Biochemist: The target is the damage-inducible protein DinB from Bacillaceae, possibly just one domain of it: MNLEKTIQHLFAYHVWGTEKMLRHLEDKAEGFYNLEITSVFPSIKAVVDHVLEVDDLWFSRMIGRTAGVILTESPKEAREKFSVLHEEITAYLNSVDPLENITYKTSQGETFQNSVEELITHLVNHGTYHRGNLSAMLRQQGIPGGSTDYIYFLRENSLKSKQ

The starting design is a 70-residue minibinder: MSKEAKELIEMMHYLFEEGDDMYAKKQKLKEIVLAAEKLKEDGIIDDEDLEAVEKVARKYYEYVLENYLY

Folding the sequences together gives this model.
Amino acid sequence: MNLEKTIQHLFAYHVWGTEKMLRHLEDKAEGFYNLEITSVFPSIKAVVDHVLEVDDLWFSRMIGRTAGVILTESPKEAREKFSVLHEEITAYLNSVDPLENITYKTSQGETFQNSVEELITHLVNHGTYHRGNLSAMLRQQGIPGGSTDYIYFLRENSLKSKQ
Amino acid sequence: MSKEAKELIEMMHYLFEEGDDMYAKKQKLKEIVLAAEKLKEDGIIDDEDLEAVEKVARKYYEYVLENYLY
Repeated sequence: MNLEKTIQHLFAYHVWGTEKMLRHLEDKAEGFYNLEITSVFPSIKAVVDHVLEVDDLWFSRMIGRTAGVILTESPKEAREKFSVLHEEITAYLNSVDPLENITYKTSQGETFQNSVEELITHLVNHGTYHRGNLSAMLRQQGIPGGSTDYIYFLRENSLKSKQ
Repeated sequence: MSKEAKELIEMMHYLFEEGDDMYAKKQKLKEIVLAAEKLKEDGIIDDEDLEAVEKVARKYYEYVLENYLY
């Protein structure tokens, strides 16, 4: 699988994992979304908003737009916002050279460069990291953590390719 | 720029002059942006004022996201 297809595949995992977790929250945890939890983030909402904000920030840097301020009041609202954003990123990845360098400035004025591949890999890792936090917070509330491990994504893709 | 928009921008600058609670700062930024949107909806500030508030908020938002270790 070439680099372009590899990055598209990894981002598809991020989309799948995000969607699956948010549907799980809608189904099992909607009443817990805003609940204050003693953890690294003060609520499930805080983690979800953070992942959405980071996805939006980096994509905005990739395409030269200004990132928005993001607020979600429910897992359903969050899933809808992720869906729109992730469709845009997926379309972008179908049309870009993954080795293209993105030049950006940090909030403190420093200039850096990273390839599209590196930044997408960051988003995938970052989302996976925080789905771990969500799983732990759900377990603190007696709710199952959700099944979003990469191996499950691969198994679903194997079943689809046989059909 | 209206007095109300200037006050919201000053609140954001003050918010970032001290303290270490980056999550609380992020939440307060969101509250300030919501307040600006409400003022615009009520006709108290115009689109240019709202854009100015949002621009300052976005710079601080990026700072928090870049330095927030979770």

Where does it sit?

Structural biologist: Its second and third helices lie against a helical stretch of the target bearing Glu53, Leu57 and Arg61, and reach target loops around Phe41, Val69 and Ser107. All structures and binding outcomes here are predictions, with no measurements behind them.

Biochemist: True or false: the first trial, L34A+E62I, would cost the binder some binding.

Structural biologist: False; it is predicted to gain binding and becomes the running best. Binder Ile62 gives up glutamate's salt bridge to target Arg61, stays against Leu57 and reaches Ser107. A hydrophobic side chain may suit that leucine better. Binder position 34 has no lasting contact before or after, but the substitutions come together, so neither can take the credit.

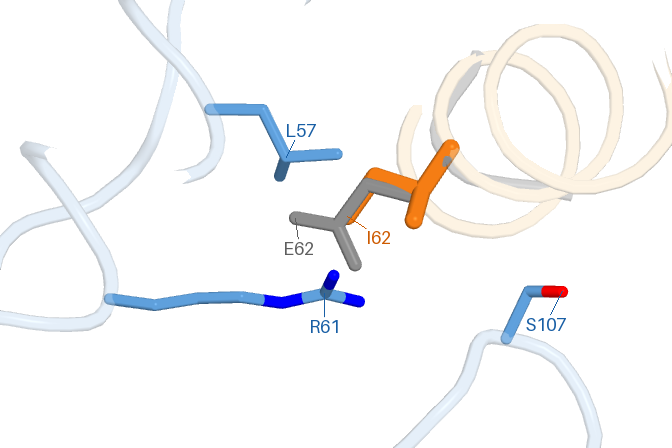
E62I, with the old side chain gray, the new one orange, and target Leu57, Arg61 and Ser107 blue. In every panel, a dashed line is a polar contact in that particular model; the text follows the consensus of the predictions, so the two can differ.

Biochemist: Describe how S2A+E37I binds compared with the running best.

Structural biologist: More tightly, by prediction, and both substitutions carry forward. Binder position 2 stays off the interface, while Ile37 in helix 2 grazes target Leu71. Binder Val33 now meets target Val69, and binder Lys30 pairs with target Asp49, though it also nears the like-charged Lys45. Helix 2 may be settling better overall.

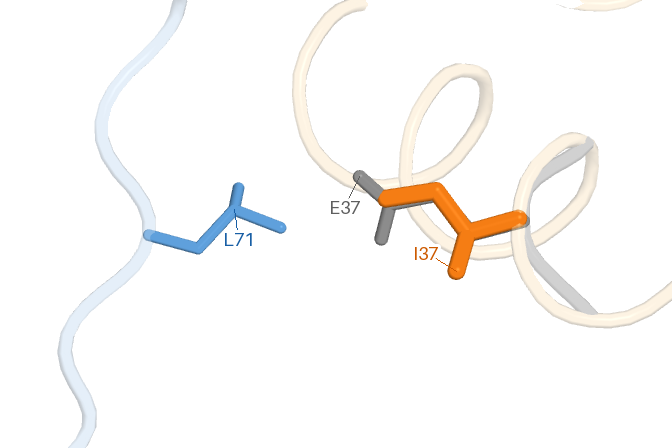
E37I and target Leu71, with the old binder laid onto the new pose.

Biochemist: Does L65A weaken or strengthen binding?

Structural biologist: It greatly weakens predicted binding, so leucine stays. Binder Leu65, in helix 3, rests against target Glu53 and Leu57, which alanine only brushes. Binder Lys30 also loses its salt bridges. Shortening the side chain probably leaves a hollow that new contacts elsewhere cannot offset.

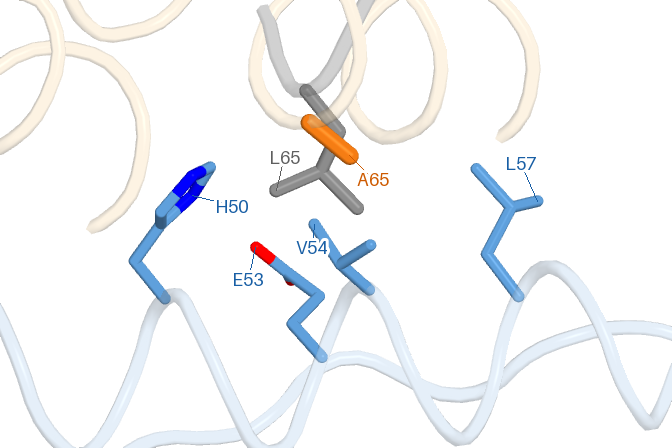
L65A with target His50, Glu53, Val54 and Leu57.

Biochemist: Does K30M+E66Y render the binder less effective?

Structural biologist: Yes, far less effective in the prediction, and the pair is dropped. Binder Lys30 normally pairs with target Asp49 and Glu53, while binder Glu66 pairs with target Arg61 and hydrogen-bonds to Ser107. Removing both charges plausibly explains the loss, but the variant cannot be placed reliably, so its contacts are unknown.

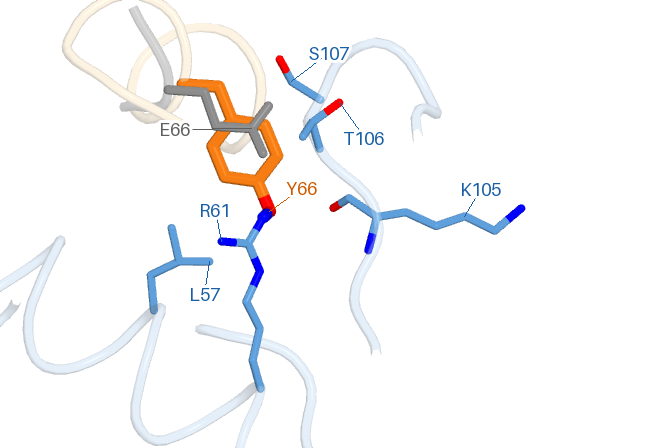
E66Y with target Leu57, Arg61, Lys105, Thr106 and Ser107.

Biochemist: Does R58Q bind more tightly than the running best?

Structural biologist: No, it is modelled as about equally tight, and arginine stays. Either side chain reaches from binder helix 3 to target Thr66, with glutamine trading Ala67 for Gly68 in the same loop. The arginine has no salt bridge to the target, which may be why its charge is dispensable.

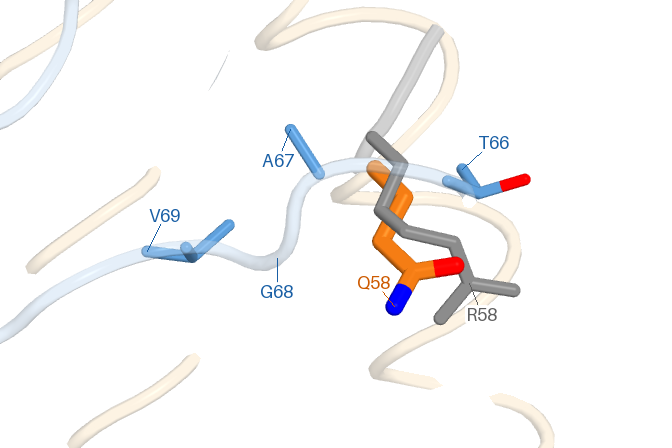
R58Q with target Thr66, Ala67, Gly68 and Val69.

Biochemist: True or false: I44D would cost some binding.

Structural biologist: False; predicted binding is retained, and the running best stands. Position 44 lies in a binder loop, where neither residue steadily engages the target, so even this sharp change in chemistry seems to matter little.

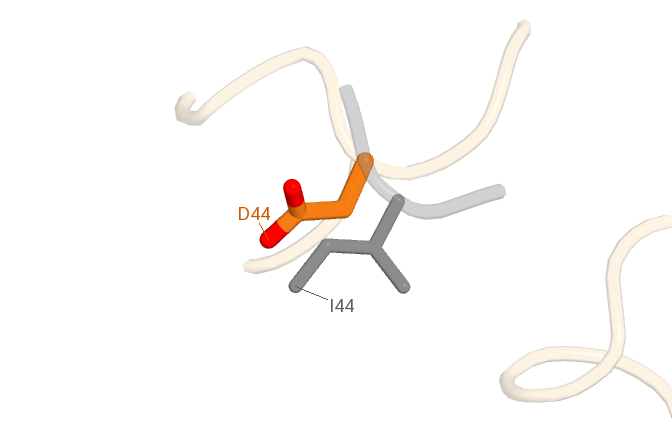
I44D, with no target residue near enough to draw.

Biochemist: How does E66D bind compared with the running best?

Structural biologist: It is predicted to bind more tightly and is kept. Binder Asp66 preserves the salt bridge to target Arg61 and the hydrogen bonds to Ser107's side chain and backbone, though it leaves Thr106. Binder Asn67 gains a hydrogen bond to target Gln108, and binder Arg58 reaches target Gly68. The shorter acid may draw the end of helix 3 closer to the Ser107 loop.

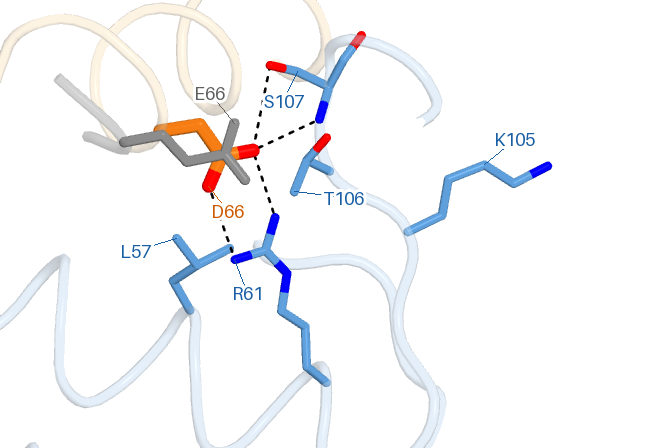
E66D with target Leu57, Arg61, Lys105, Thr106 and Ser107.

Biochemist: Does Y23F+Y61W+I62G+N67D weaken or strengthen binding?

Structural biologist: It weakens computed binding and is set aside. Binder Trp61 gains a hydrogen bond to the backbone of target Gly68. However, binder Phe23 loses target Phe41 and Ala46, binder Gly62 loses target Leu57, and binder Asp67 loses the hydrogen bonds to target Ser107 and Gln108. Glycine may also loosen helix 3, though the trial cannot apportion blame.

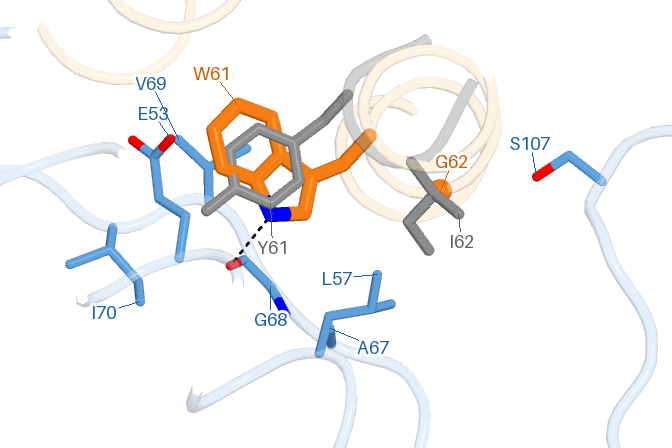
Y61W+I62G with target Glu53, Leu57, Ala67 through Ile70, and Ser107.

Biochemist: Does E48D make the binder less effective?

Structural biologist: No, it is expected to be about equally effective, and glutamate stays. This shortens an acid in binder helix 3 while keeping its charge, and neither version has a persistent target contact.

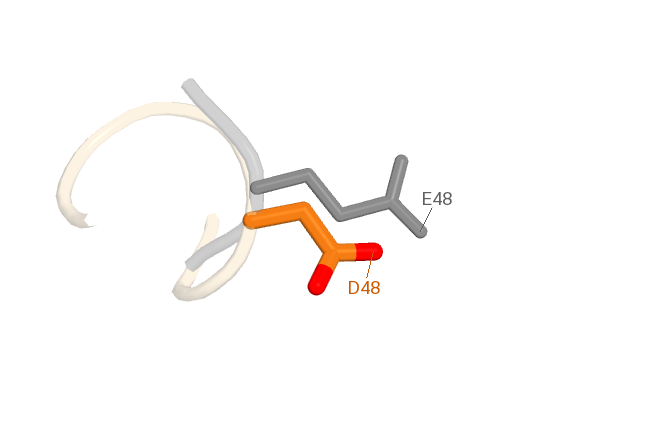
E48D, with no target residue within drawing range.

Biochemist: Does R58K+Y61R+I62A+Y70K bind more tightly than the running best?

Structural biologist: No, far less tightly by prediction, so none is kept. In the running best, binder Arg58 touches target Gly68, Tyr61 lies along target Glu53, Gly68 and Val69, Ile62 meets target Leu57, and Tyr70 meets target His130. The variant has no dependable placement. Stripping aromatic and hydrophobic surface while adding positive charge may be too much at once.

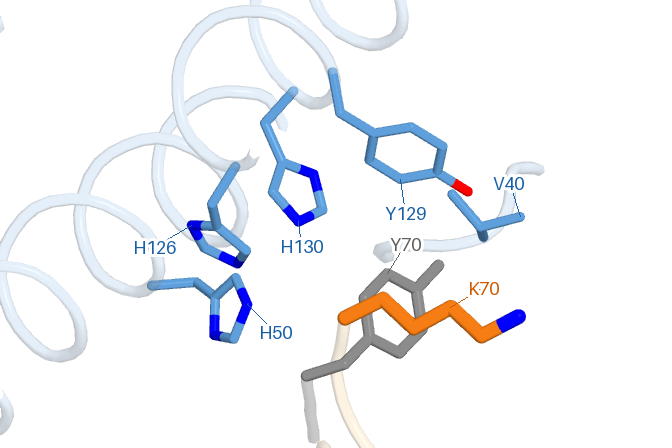
Y70K with target Val40, His50, His126, Tyr129 and His130.

Biochemist: True or false: Y63F would cost some binding.

Structural biologist: False; modelled binding holds, and tyrosine stays. Either ring leans from binder helix 3 onto target Ser107, suggesting that the hydroxyl adds little.

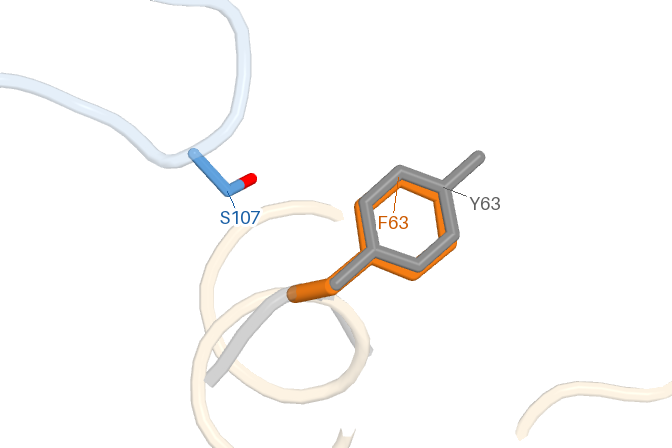
Y63F with target Ser107.

Biochemist: Describe how K25A+Y70N compares with the running best.

Structural biologist: Its predicted binding is about the same, and it is not adopted. Binder position 25 has no steady contact either way. At the binder's tip, Tyr70's contact with target His130 gives way to hydrogen bonds from Asn70's backbone to target His50, His126 and His130. That may be an even trade of packing for polar bonds.

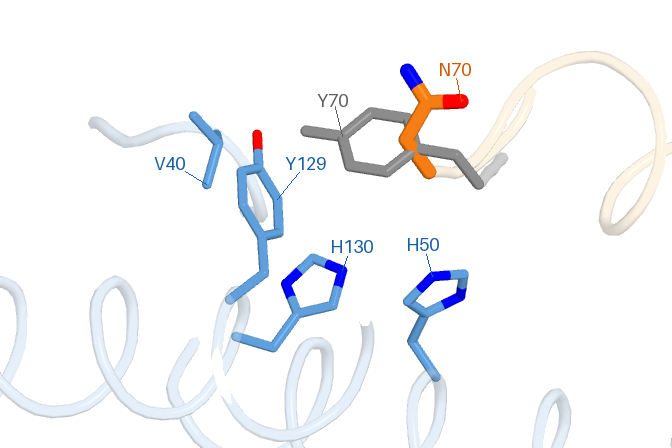
Y70N with target Val40, His50, Tyr129 and His130.

Biochemist: Does A34V+R58I+D66A+Y70S weaken or strengthen binding?

Structural biologist: It sharply weakens predicted binding and is discarded. Binder Val34 and Ile58 meet target Leu71 and Thr66, respectively. But binder Ala66 cannot keep the salt bridge to target Arg61 or the hydrogen bonds to Ser107, binder Ser70 lets go of target His130, and binder Asn67 loses its bond to target Gln108. Losing the acid is a plausible cause, although it is not isolated.

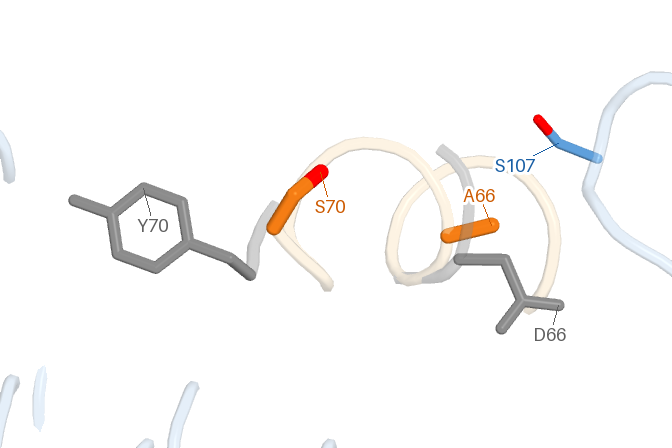
D66A+Y70S and target Ser107, with the old binder laid onto the new pose.

Biochemist: Does E18K+Q27E+L29A+Y70N render the binder less effective?

Structural biologist: No, it is predicted to be more effective and becomes the running best. Binder Asn70 hydrogen-bonds through its backbone to target His50 and His130, and binder Lys30 gains target Val69. Yet Y70N brings no gain alongside K25A, and binder positions 18 and 29 remain off the interface. Binder Glu27 even sits near the like charges of target Asp49 and Glu53, and packing against target Gly68 is lost. The contacts do not really explain this gain.

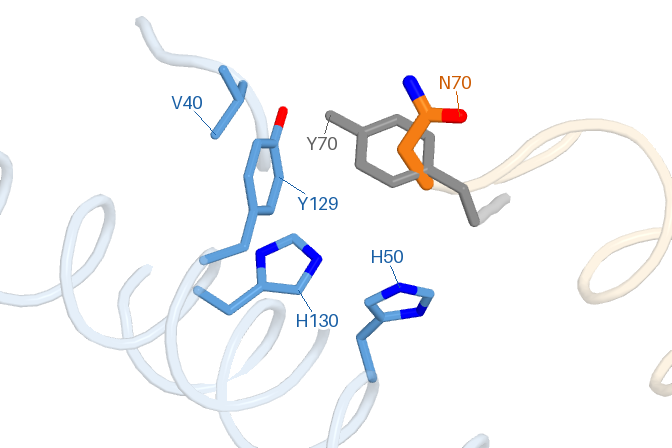
Y70N shown beside target Val40, His50, Tyr129 and His130.

Biochemist: Does L65F bind more tightly than the running best?

Structural biologist: No, it is computed to bind far less tightly, and leucine stays. Binder Phe65 keeps target Leu57 and reaches Val54 and Trp58, but loses Glu53. Since alanine also fares badly, this spot seems to need leucine's size and shape as well as its hydrophobicity.

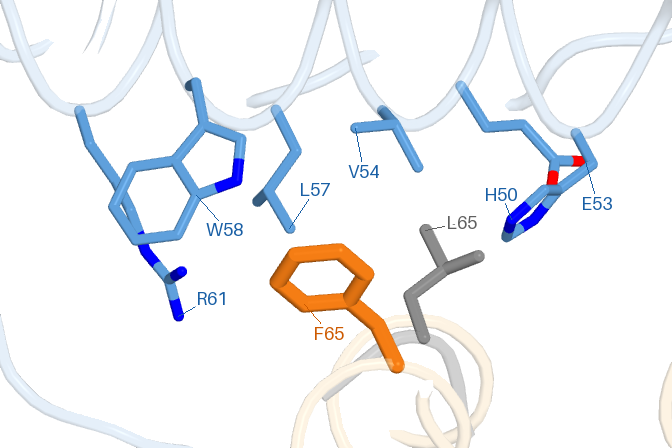
L65F with target His50, Glu53, Val54, Leu57, Trp58 and Arg61.

Biochemist: True or false: Y61L+L69Y would cost some binding.

Structural biologist: False; predicted binding is retained, and the running best is unchanged. Binder Leu61 only skims target Glu53, Gly68 and Val69, and lacks tyrosine's hydrogen bond to the backbone of target Ile70. In the binder's tail, Tyr69 rests on target Phe41 as leucine does. Either Tyr61 is replaceable or Tyr69 compensates for it.

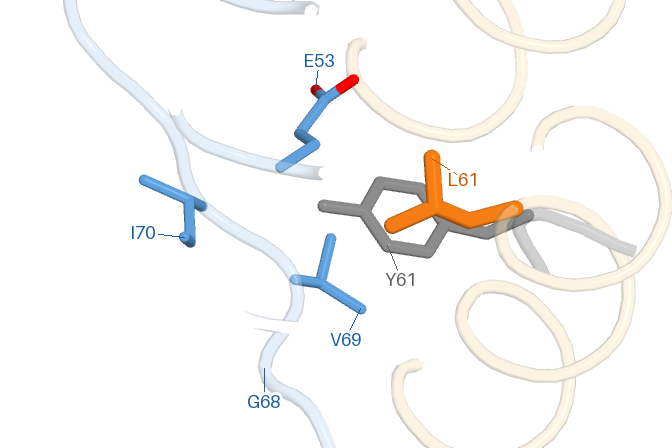
Y61L with target Glu53, Gly68, Val69 and Ile70.

Biochemist: Which design is best overall?

Structural biologist: The one carrying S2A+E18K+Q27E+L29A+L34A+E37I+E62I+E66D+Y70N. It is predicted to bind far better than the start, with a confidently modelled interface. Its sequence is: MAKEAKELIEMMHYLFEKGDDMYAKKEKAKEIVAAAIKLKEDGIIDDEDLEAVEKVARKYYIYVLDNYLN

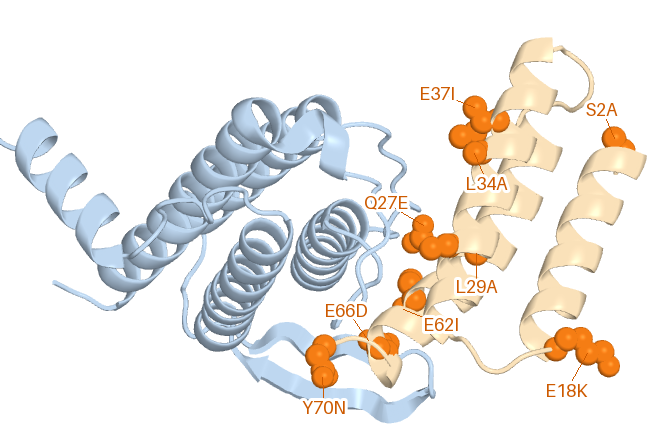
The whole final complex, with the target pale blue, the binder pale orange and side chains that differ from the start as orange spheres.

Biochemist: What does this target want from a binder?

Structural biologist: The predictions most clearly favor leucine at binder position 65, against target Glu53 and Leu57, and an acid at 66, preferably aspartate, facing target Arg61 and Ser107. With less certainty, because the substitutions come in groups, they favor hydrophobic Ile62 beside target Leu57, positive Lys30 by target Asp49 and Glu53, and Asn67's amide at target Ser107 and Gln108. Binder Tyr23 and Tyr61 add packing, and the binder's terminal backbone meets the target's histidines, though none is shown to be essential.

The predictions tolerate glutamine at binder position 58, phenylalanine at 63, and aspartate at 44 or 48. They disfavor shrinking Leu65 to alanine or enlarging it to phenylalanine, along with combinations that remove the acid at 66 or cut Ile62 down to alanine or glycine.